# Fitting a minibinder to hydroxyacylglutathione hydrolase

How does a small protein hold on to a surface that mixes exposed backbone, greasy leucines and methionines, and polar histidines? Backbone needs aligned hydrogen-bond partners, nonpolar groups need cover, and polar groups are costly to bury unpaired. This site on hydroxyacylglutathione hydrolase from Rhodobacterales poses all these problems to a 70-residue minibinder.

Target sequence: MVMGCGRLFEGSPAQMWETLERLSALPGETLLHSGHEYALSNIRFALSVDPQNAELRRRAVETQALRAAGRPSVPARLDHERATNPFLRAGDPAIKAGLGLNDAPDVAVFTELRRRKDAF

Starting binder: MSEAEEFAEKLRRELPDADVRPEGKGAMAAVMAAYRTKDGKKRHPVFFDDVDAIPEEEFREIVDEVRRSQ

Folding the sequences together gives this model.
């Protein structure tokens, strides 16, 4: 799920948000492992909703280089995910503004991000 | 038993001193583990996205690294 959060099969957006909140509360050096290499496609979505994020832009360049060299994008550090993954950044004012949800609770912003990812 | 629950049981068998918990449902399912290193630091490896697709060699390397750190 690097740079993403997966699709809803049995849960609600609120349940998924609760899991992400628990994940985000772990120490920044936490390592995230995944069985799939979805990072480049997830980064394209992330740039569509958070285009001015300098850390995300750097991660995009770094990840492209890794994948061009045949190297994995995992494990990833949680602090890097918190800085770049829009599903962990639903509280960010710039993301909220870009979605037209300036005064919305974080879970509503997360829900809209999920909806846009599904249509992307 | 879900894929996350099966992976959590596999991980517990290999790492009995780790606190291993499956979280979430479906594609958002994850396995969160917690353990202490011998220098007292707490570590929290997290496994996402089709945990069955993690190659056995990679899984073994992760387990071996955790064991060396404990």
């Amino acid at each position: 799920m690097v740079m993403g959060c997966g699709r809803l099969f049995e849960g609600s957006p609120a349940q998924m948000w609760e899991t992400l909140e628990r994940l985000s509360a772990l120490p920044g050096e936490t390592l995230l492992h995944s069985g799939h290499e979805y990072a480049l496609s997830n980064i394209r979505f992330a740039l569509s909703v958070d285009p001015q994020n300098a850390e995300l832009r750097r991660r995009a360049v770094e990840t492209q280089a890794l994948r061009a060299a045949g190297r994995p994008s995992v494990p990833a550090r949680l602090d890097h995910e918190r800085a770049t993954n829009p599903f962990l950044r639903a509280g960010d004012p710039a993301i909220k503004a870009g979605l037209g949800l300036n005064d919305a609770p974080d879970v509503a912003v997360f829900t809209e991000l999920r909806r846009r990812k599904d249509a992307f | 038993m879900s894929e996350a629950e099966e992976f959590a049981e596999k991980l517990r068998r290999e790492l009995p001193d780790a606190d291993v918990r499956p979280e979430g449902k479906g594609a958002m399912a994850a396995v969160m583990a917690a353990y202490r290193t011998k220098d007292g630091k707490k570590r929290h490896p997290v496994f996402f996205d089709d945990v069955d697709a993690i190659p056995e060699e990679e899984f073994r390397e992760i387990v071996d690294e955790v064991r060396r750190s404990q």

Structures and effects alike come from comparing computed interfaces, not from measurement. Initially, the binder's third strand pairs with target L31 and H33, with loops on either side making further contacts. Each variant is built on, and compared with, the best design so far, called the incumbent.

## 1. Positions 47 and 48

What happens with F to N at position 47 and F to R at position 48? The pair is expected to hurt badly. Binder F47 packed against target H33, while F48 touched target M1 and made backbone hydrogen bonding with H33. The variant has no reliable placement on the target. Losing adjacent aromatic rings plausibly undermines the strand's packing, but we cannot divide the blame.

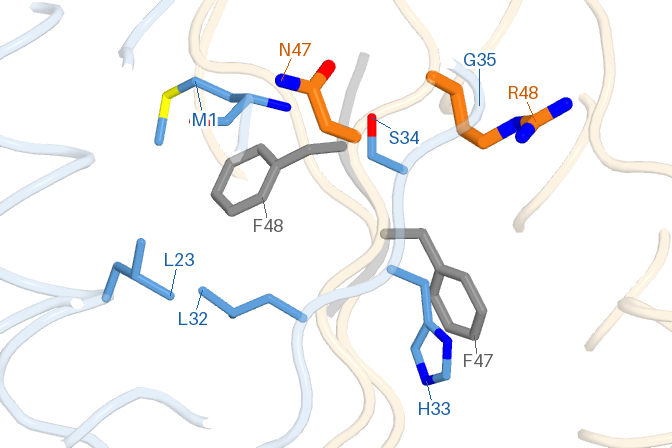
F to N at 47 and F to R at 48, laid onto the earlier pose near target M1, L32 and H33, with old side chains gray, new ones orange and target residues blue. Here and below, any dashes link polar atoms that lie close in one sampled model; the text counts only contacts that most of the models share.

## 2. Positions 48 and 54

Suppose we make F to H at position 48 and I to Y at position 54? This is expected to hurt severely, and again the binding arrangement is uncertain. Binder I54 only grazed target S34 and G35. Histidine keeps a ring at 48 but is smaller and more polar, so it may cover target M1 poorly, though the tyrosine could also be responsible.

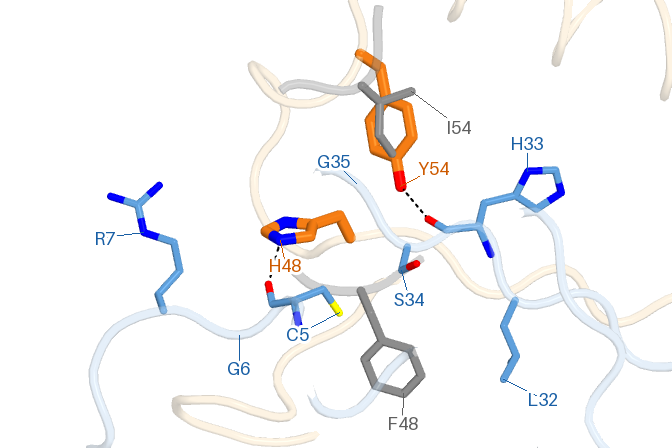
F to H at 48 and I to Y at 54, near target H33, S34 and G35.

## 3. Position 53

What does A to E at position 53 do? It is expected to make little difference. This binder loop residue trades packing on target G35 for a hydrogen bond to target H36, while binder A27 loses target F9. An exposed hydrogen bond competes with water, which may explain the even exchange. The starting design remains the incumbent.

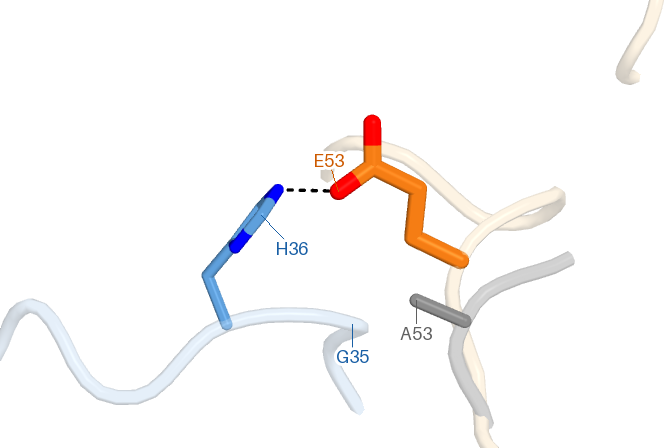
A to E at 53, beside target G35 and H36.

## 4. Positions 23 and 45

How about E to V at position 23 with P to K at position 45? Together they are expected to help, and both are carried forward. The binder's loop gives up a salt bridge to target R22 for valine packing on target L23. In the strand, where proline scarcely reached the target, lysine lies against target H33 and hydrogen-bonds to it. Removing proline may also regularize the strand, but neither substitution is tested alone.

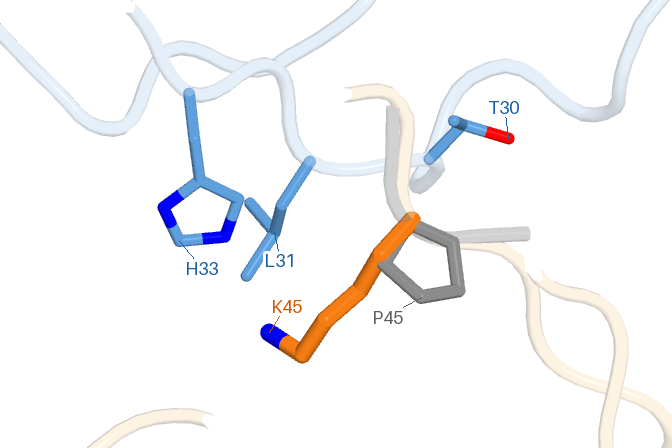
P to K at 45, with target T30, L31 and H33.

## 5. Position 54

What follows from I to F at position 54? The substitution is expected to help, and this variant becomes the incumbent. A glancing contact turns into packing on target S34 and G35, and binder P55 now meets G35 too, although binder D49 and A53 let go of it. Glycine leaves its backbone exposed, which probably suits a flat, nonpolar ring.

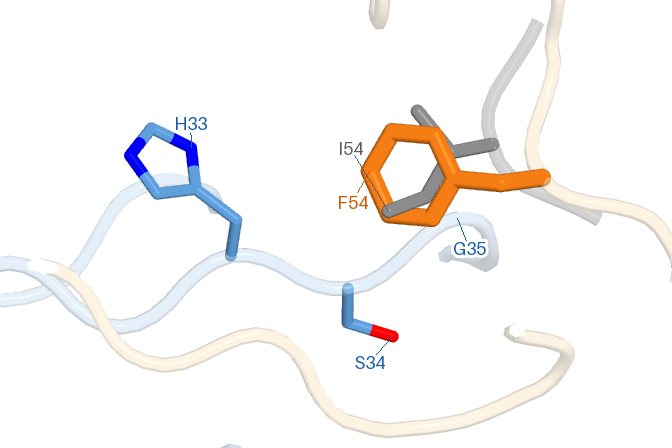
I to F at 54, against target H33, S34 and G35.

## 6. Position 62

Does I to L at position 62 matter? It does: it is expected to hurt, so isoleucine stays. Both isomers pack on target H33 from the binder's second helix, and the variant even gains hydrogen bonds to target G35 and Y38. The contacts do not explain the setback.

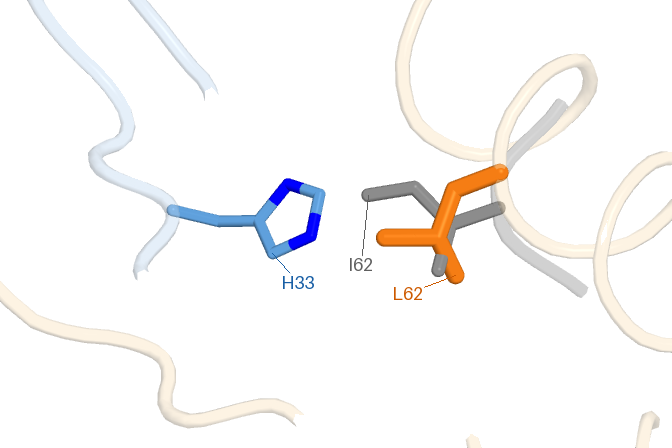
I to L at 62, next to target H33.

## 7. Position 45

What if we make K to V at position 45? We should expect it to hurt, and lysine is retained. Valine generally suits strands, but here it packs on target L31 and gives up both lysine's packing and its hydrogen bond with target H33. Binder F47 loses H33 as well. Thinner coverage of that histidine may contribute, though other contacts shift too.

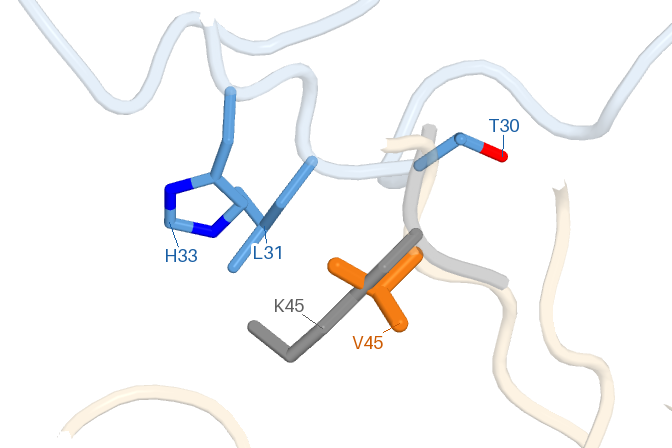
K to V at 45, among target T30, L31 and H33.

## 8. Position 27

Where does A to R at position 27 lead? No appreciable change is expected, and the incumbent stands. Alanine in this binder loop rested on target Q15, whereas arginine only brushes target E10, and binder M28 loses target T19 and L20. Bringing opposite charges near each other does not guarantee a salt bridge.

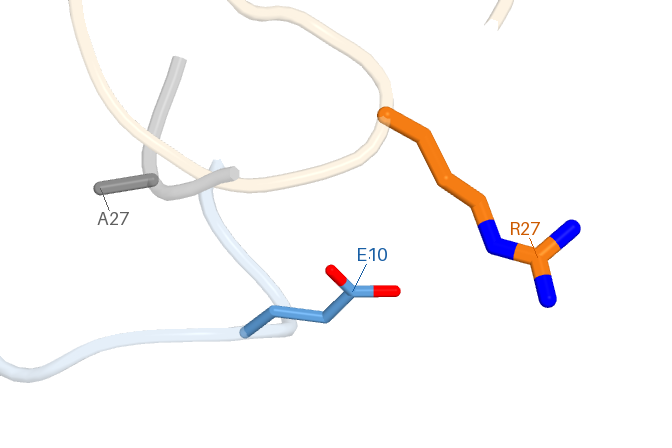
A to R at 27 near target E10, with the old binder laid onto the new pose.

## 9. Positions 43, 45 and 50

Now what of R to N at position 43, K to L at position 45 and D to I at position 50? The expected effect is about neutral, and none is kept. Binder 43 loses a faint contact with target E29, leucine at 45 moves from target H33 to L31, and isoleucine at 50 abandons a hydrogen bond to target H36. New contacts, including a backbone bond from binder F48 to target G35, may compensate. The lysine's hydrogen bond is thus dispensable in some settings.

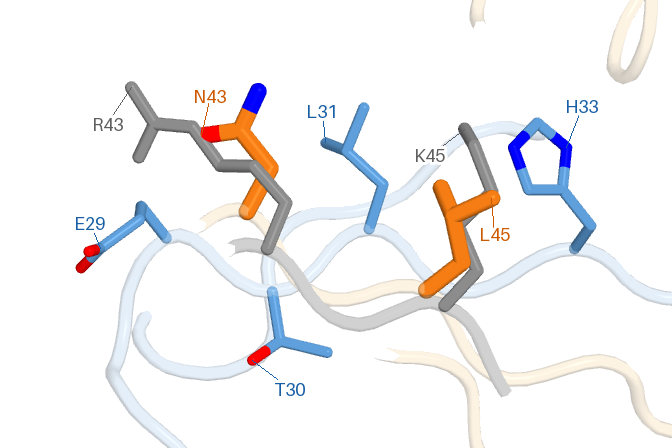
R to N at 43 and K to L at 45, near target E29, L31 and H33.

## 10. Position 43

What about R to P at position 43? Proline is expected to hurt greatly and is discarded. The marginal contact with target E29 disappears, but it also disappeared with asparagine, so the backbone is the likelier cause. Proline lacks an amide hydrogen and can distort a strand. Consistent with a shifted pairing, binder K45 and F47 gain backbone bonds to target L31, while binder V23 leaves target L23.

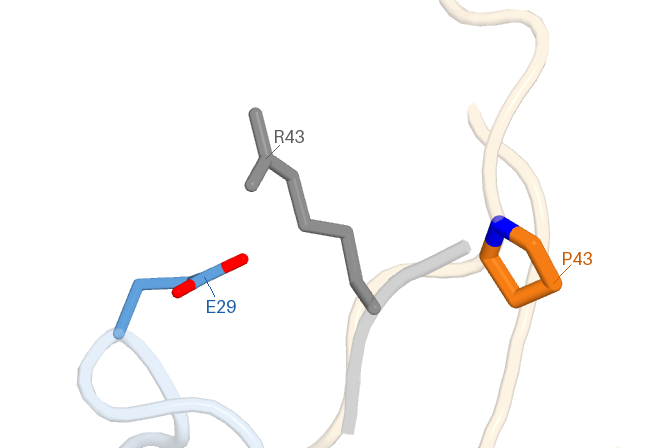
R to P at 43, near target E29.

## 11. Position 44

How does H to M at position 44 fare? It is expected to hurt, so histidine remains. The binder's ring packed against target L26, P27 and T30. Methionine keeps the backbone bond to target L31 but, of those three, reaches only T30. A flat ring seems to fit this corner better than a flexible chain.

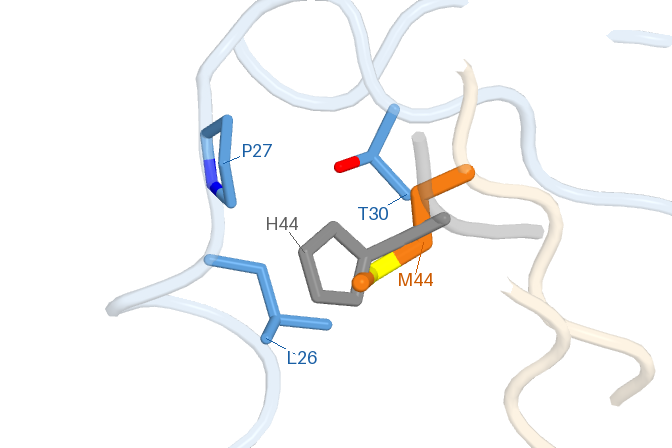
H to M at 44, by target L26, P27 and T30.

## 12. Positions 19, 43 and 49

What comes of D to T at position 19, R to L at position 43 and D to N at position 49? The combination is expected to help, and all three enter the incumbent. Yet none of the new side chains holds a lasting contact with the target, and binder 49 loses its hydrogen bond to the backbone of target M1. Binder V23 gains target R22, but other packing is lost. The contacts leave the gain unexplained, and no single substitution can claim it.

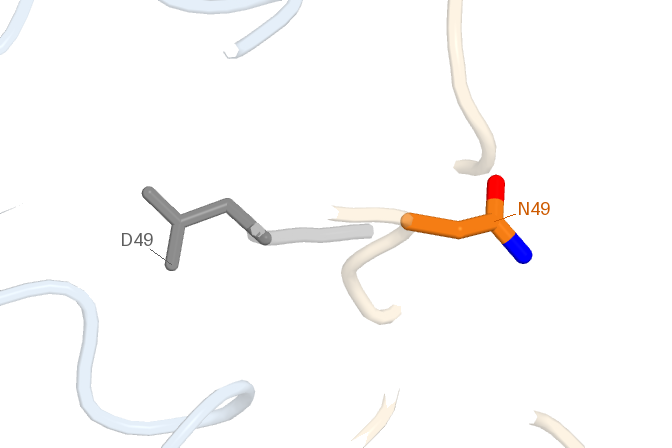
D to N at 49, with the old binder laid onto the new pose and no target residue near enough to draw.

## 13. Positions 28 and 54

What should we make of M to P at position 28 with F to E at position 54? They are expected to hurt heavily, and neither is kept. Proline still packs on target T19 and adds M16, but glutamate loses the ring's contacts with target H33 and S34. Binder K45 also loses its hydrogen bond to H33. Replacing the ring with a charge is a plausible cause, although proline may also constrain its loop unfavorably.

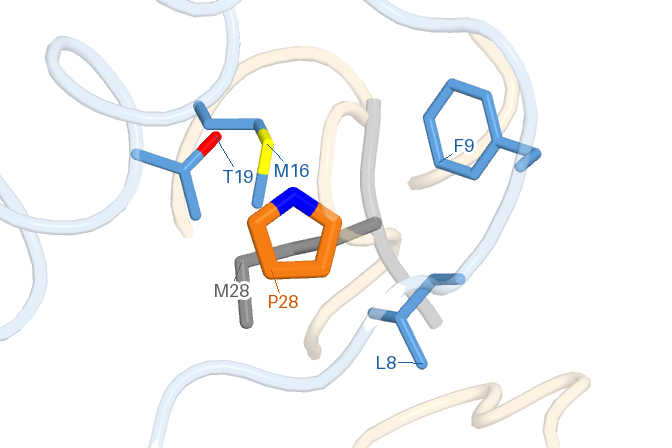
M to P at 28, near target F9, M16 and T19.

## 14. Position 47

What is the effect of F to L at position 47? Leucine is expected to help and is carried forward. In the incumbent, the binder's phenylalanine has only a slight contact with target H33, and leucine restores packing there. A smaller, still nonpolar side chain may settle more easily beside the histidine.

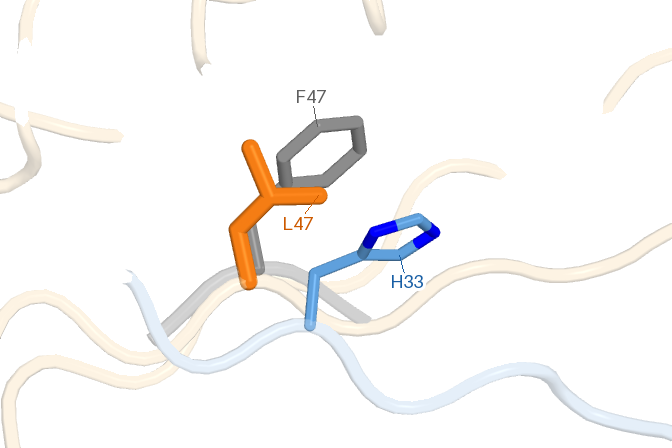
F to L at 47, beside target H33.

## 15. Position 28

And M to N at position 28? This one is expected to hurt, so methionine stays. It spanned target M16, T19 and L20, whereas asparagine merely skims target R7 and L8, and neighboring binder A27 loses target Q15. A short polar amide is probably poor cover for this largely nonpolar helix face.

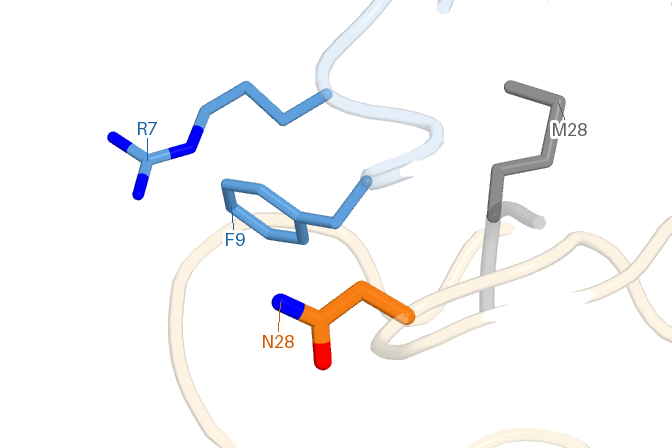
M to N at 28 near target R7 and F9, with the old binder laid onto the new pose.

## 16. Position 48

What does F to R at position 48 do by itself? It is expected to hurt, and phenylalanine is retained. Arginine preserves backbone pairing with target H33, hydrogen-bonds to the backbone of target C5 and touches M16. However, it forfeits the ring's packing on target M1, L23 and L32. A preference for nonpolar bulk here would fit both earlier variants at this position too.

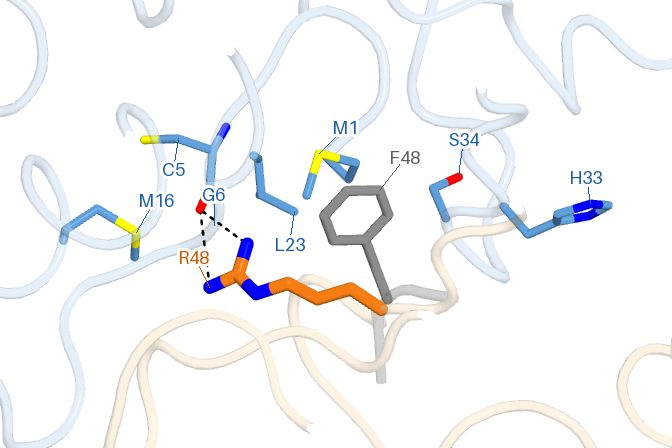
F to R at 48, among target M1, C5, M16, L23 and H33.

## What this target wants

The best design is variant 14, with a confidently modelled interface that is predicted to be far better than the starting one.

Final binder: MSEAEEFAEKLRRELPDATVRPVGKGAMAAVMAAYRTKDGKKLHKVLFNDVDAFPEEEFREIVDEVRRSQ

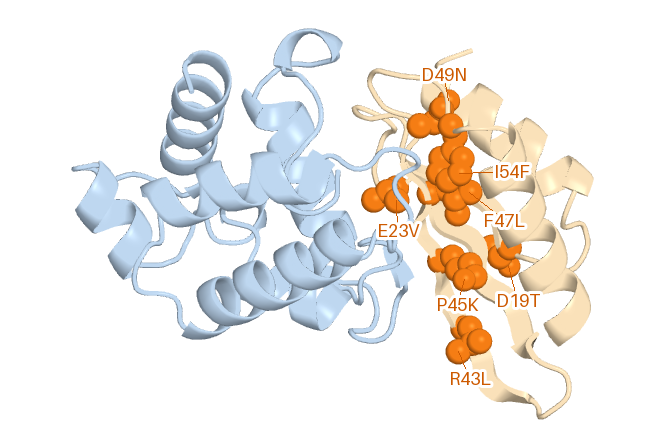
The final complex, with the target pale blue, the binder pale orange and side chains that differ from the start as orange spheres.

The predictions favor a binder strand whose positions 44, 46 and 48 pair with the backbone of target L31 and H33. On one face, binder H44 lays its ring against target P27 and T30, while binder V46 and F48 cover target L23 and L32. Around target H33, they favor leucine at binder 47, isoleucine at 62 and lysine over valine at 45.

The binder's loops extend the nonpolar cover, with methionine at 28 on target M16, T19 and L20, and phenylalanine at 54 across target H33 to G35. Valine at binder 23 sits on target L23, though its benefit was never isolated.

The predictions disfavor proline at binder 43, methionine at 44, and polar replacements at 28 or 48. Adding charge at binder 27 or 53 brings no expected gain, and extra hydrogen bonds do not by themselves make a better design.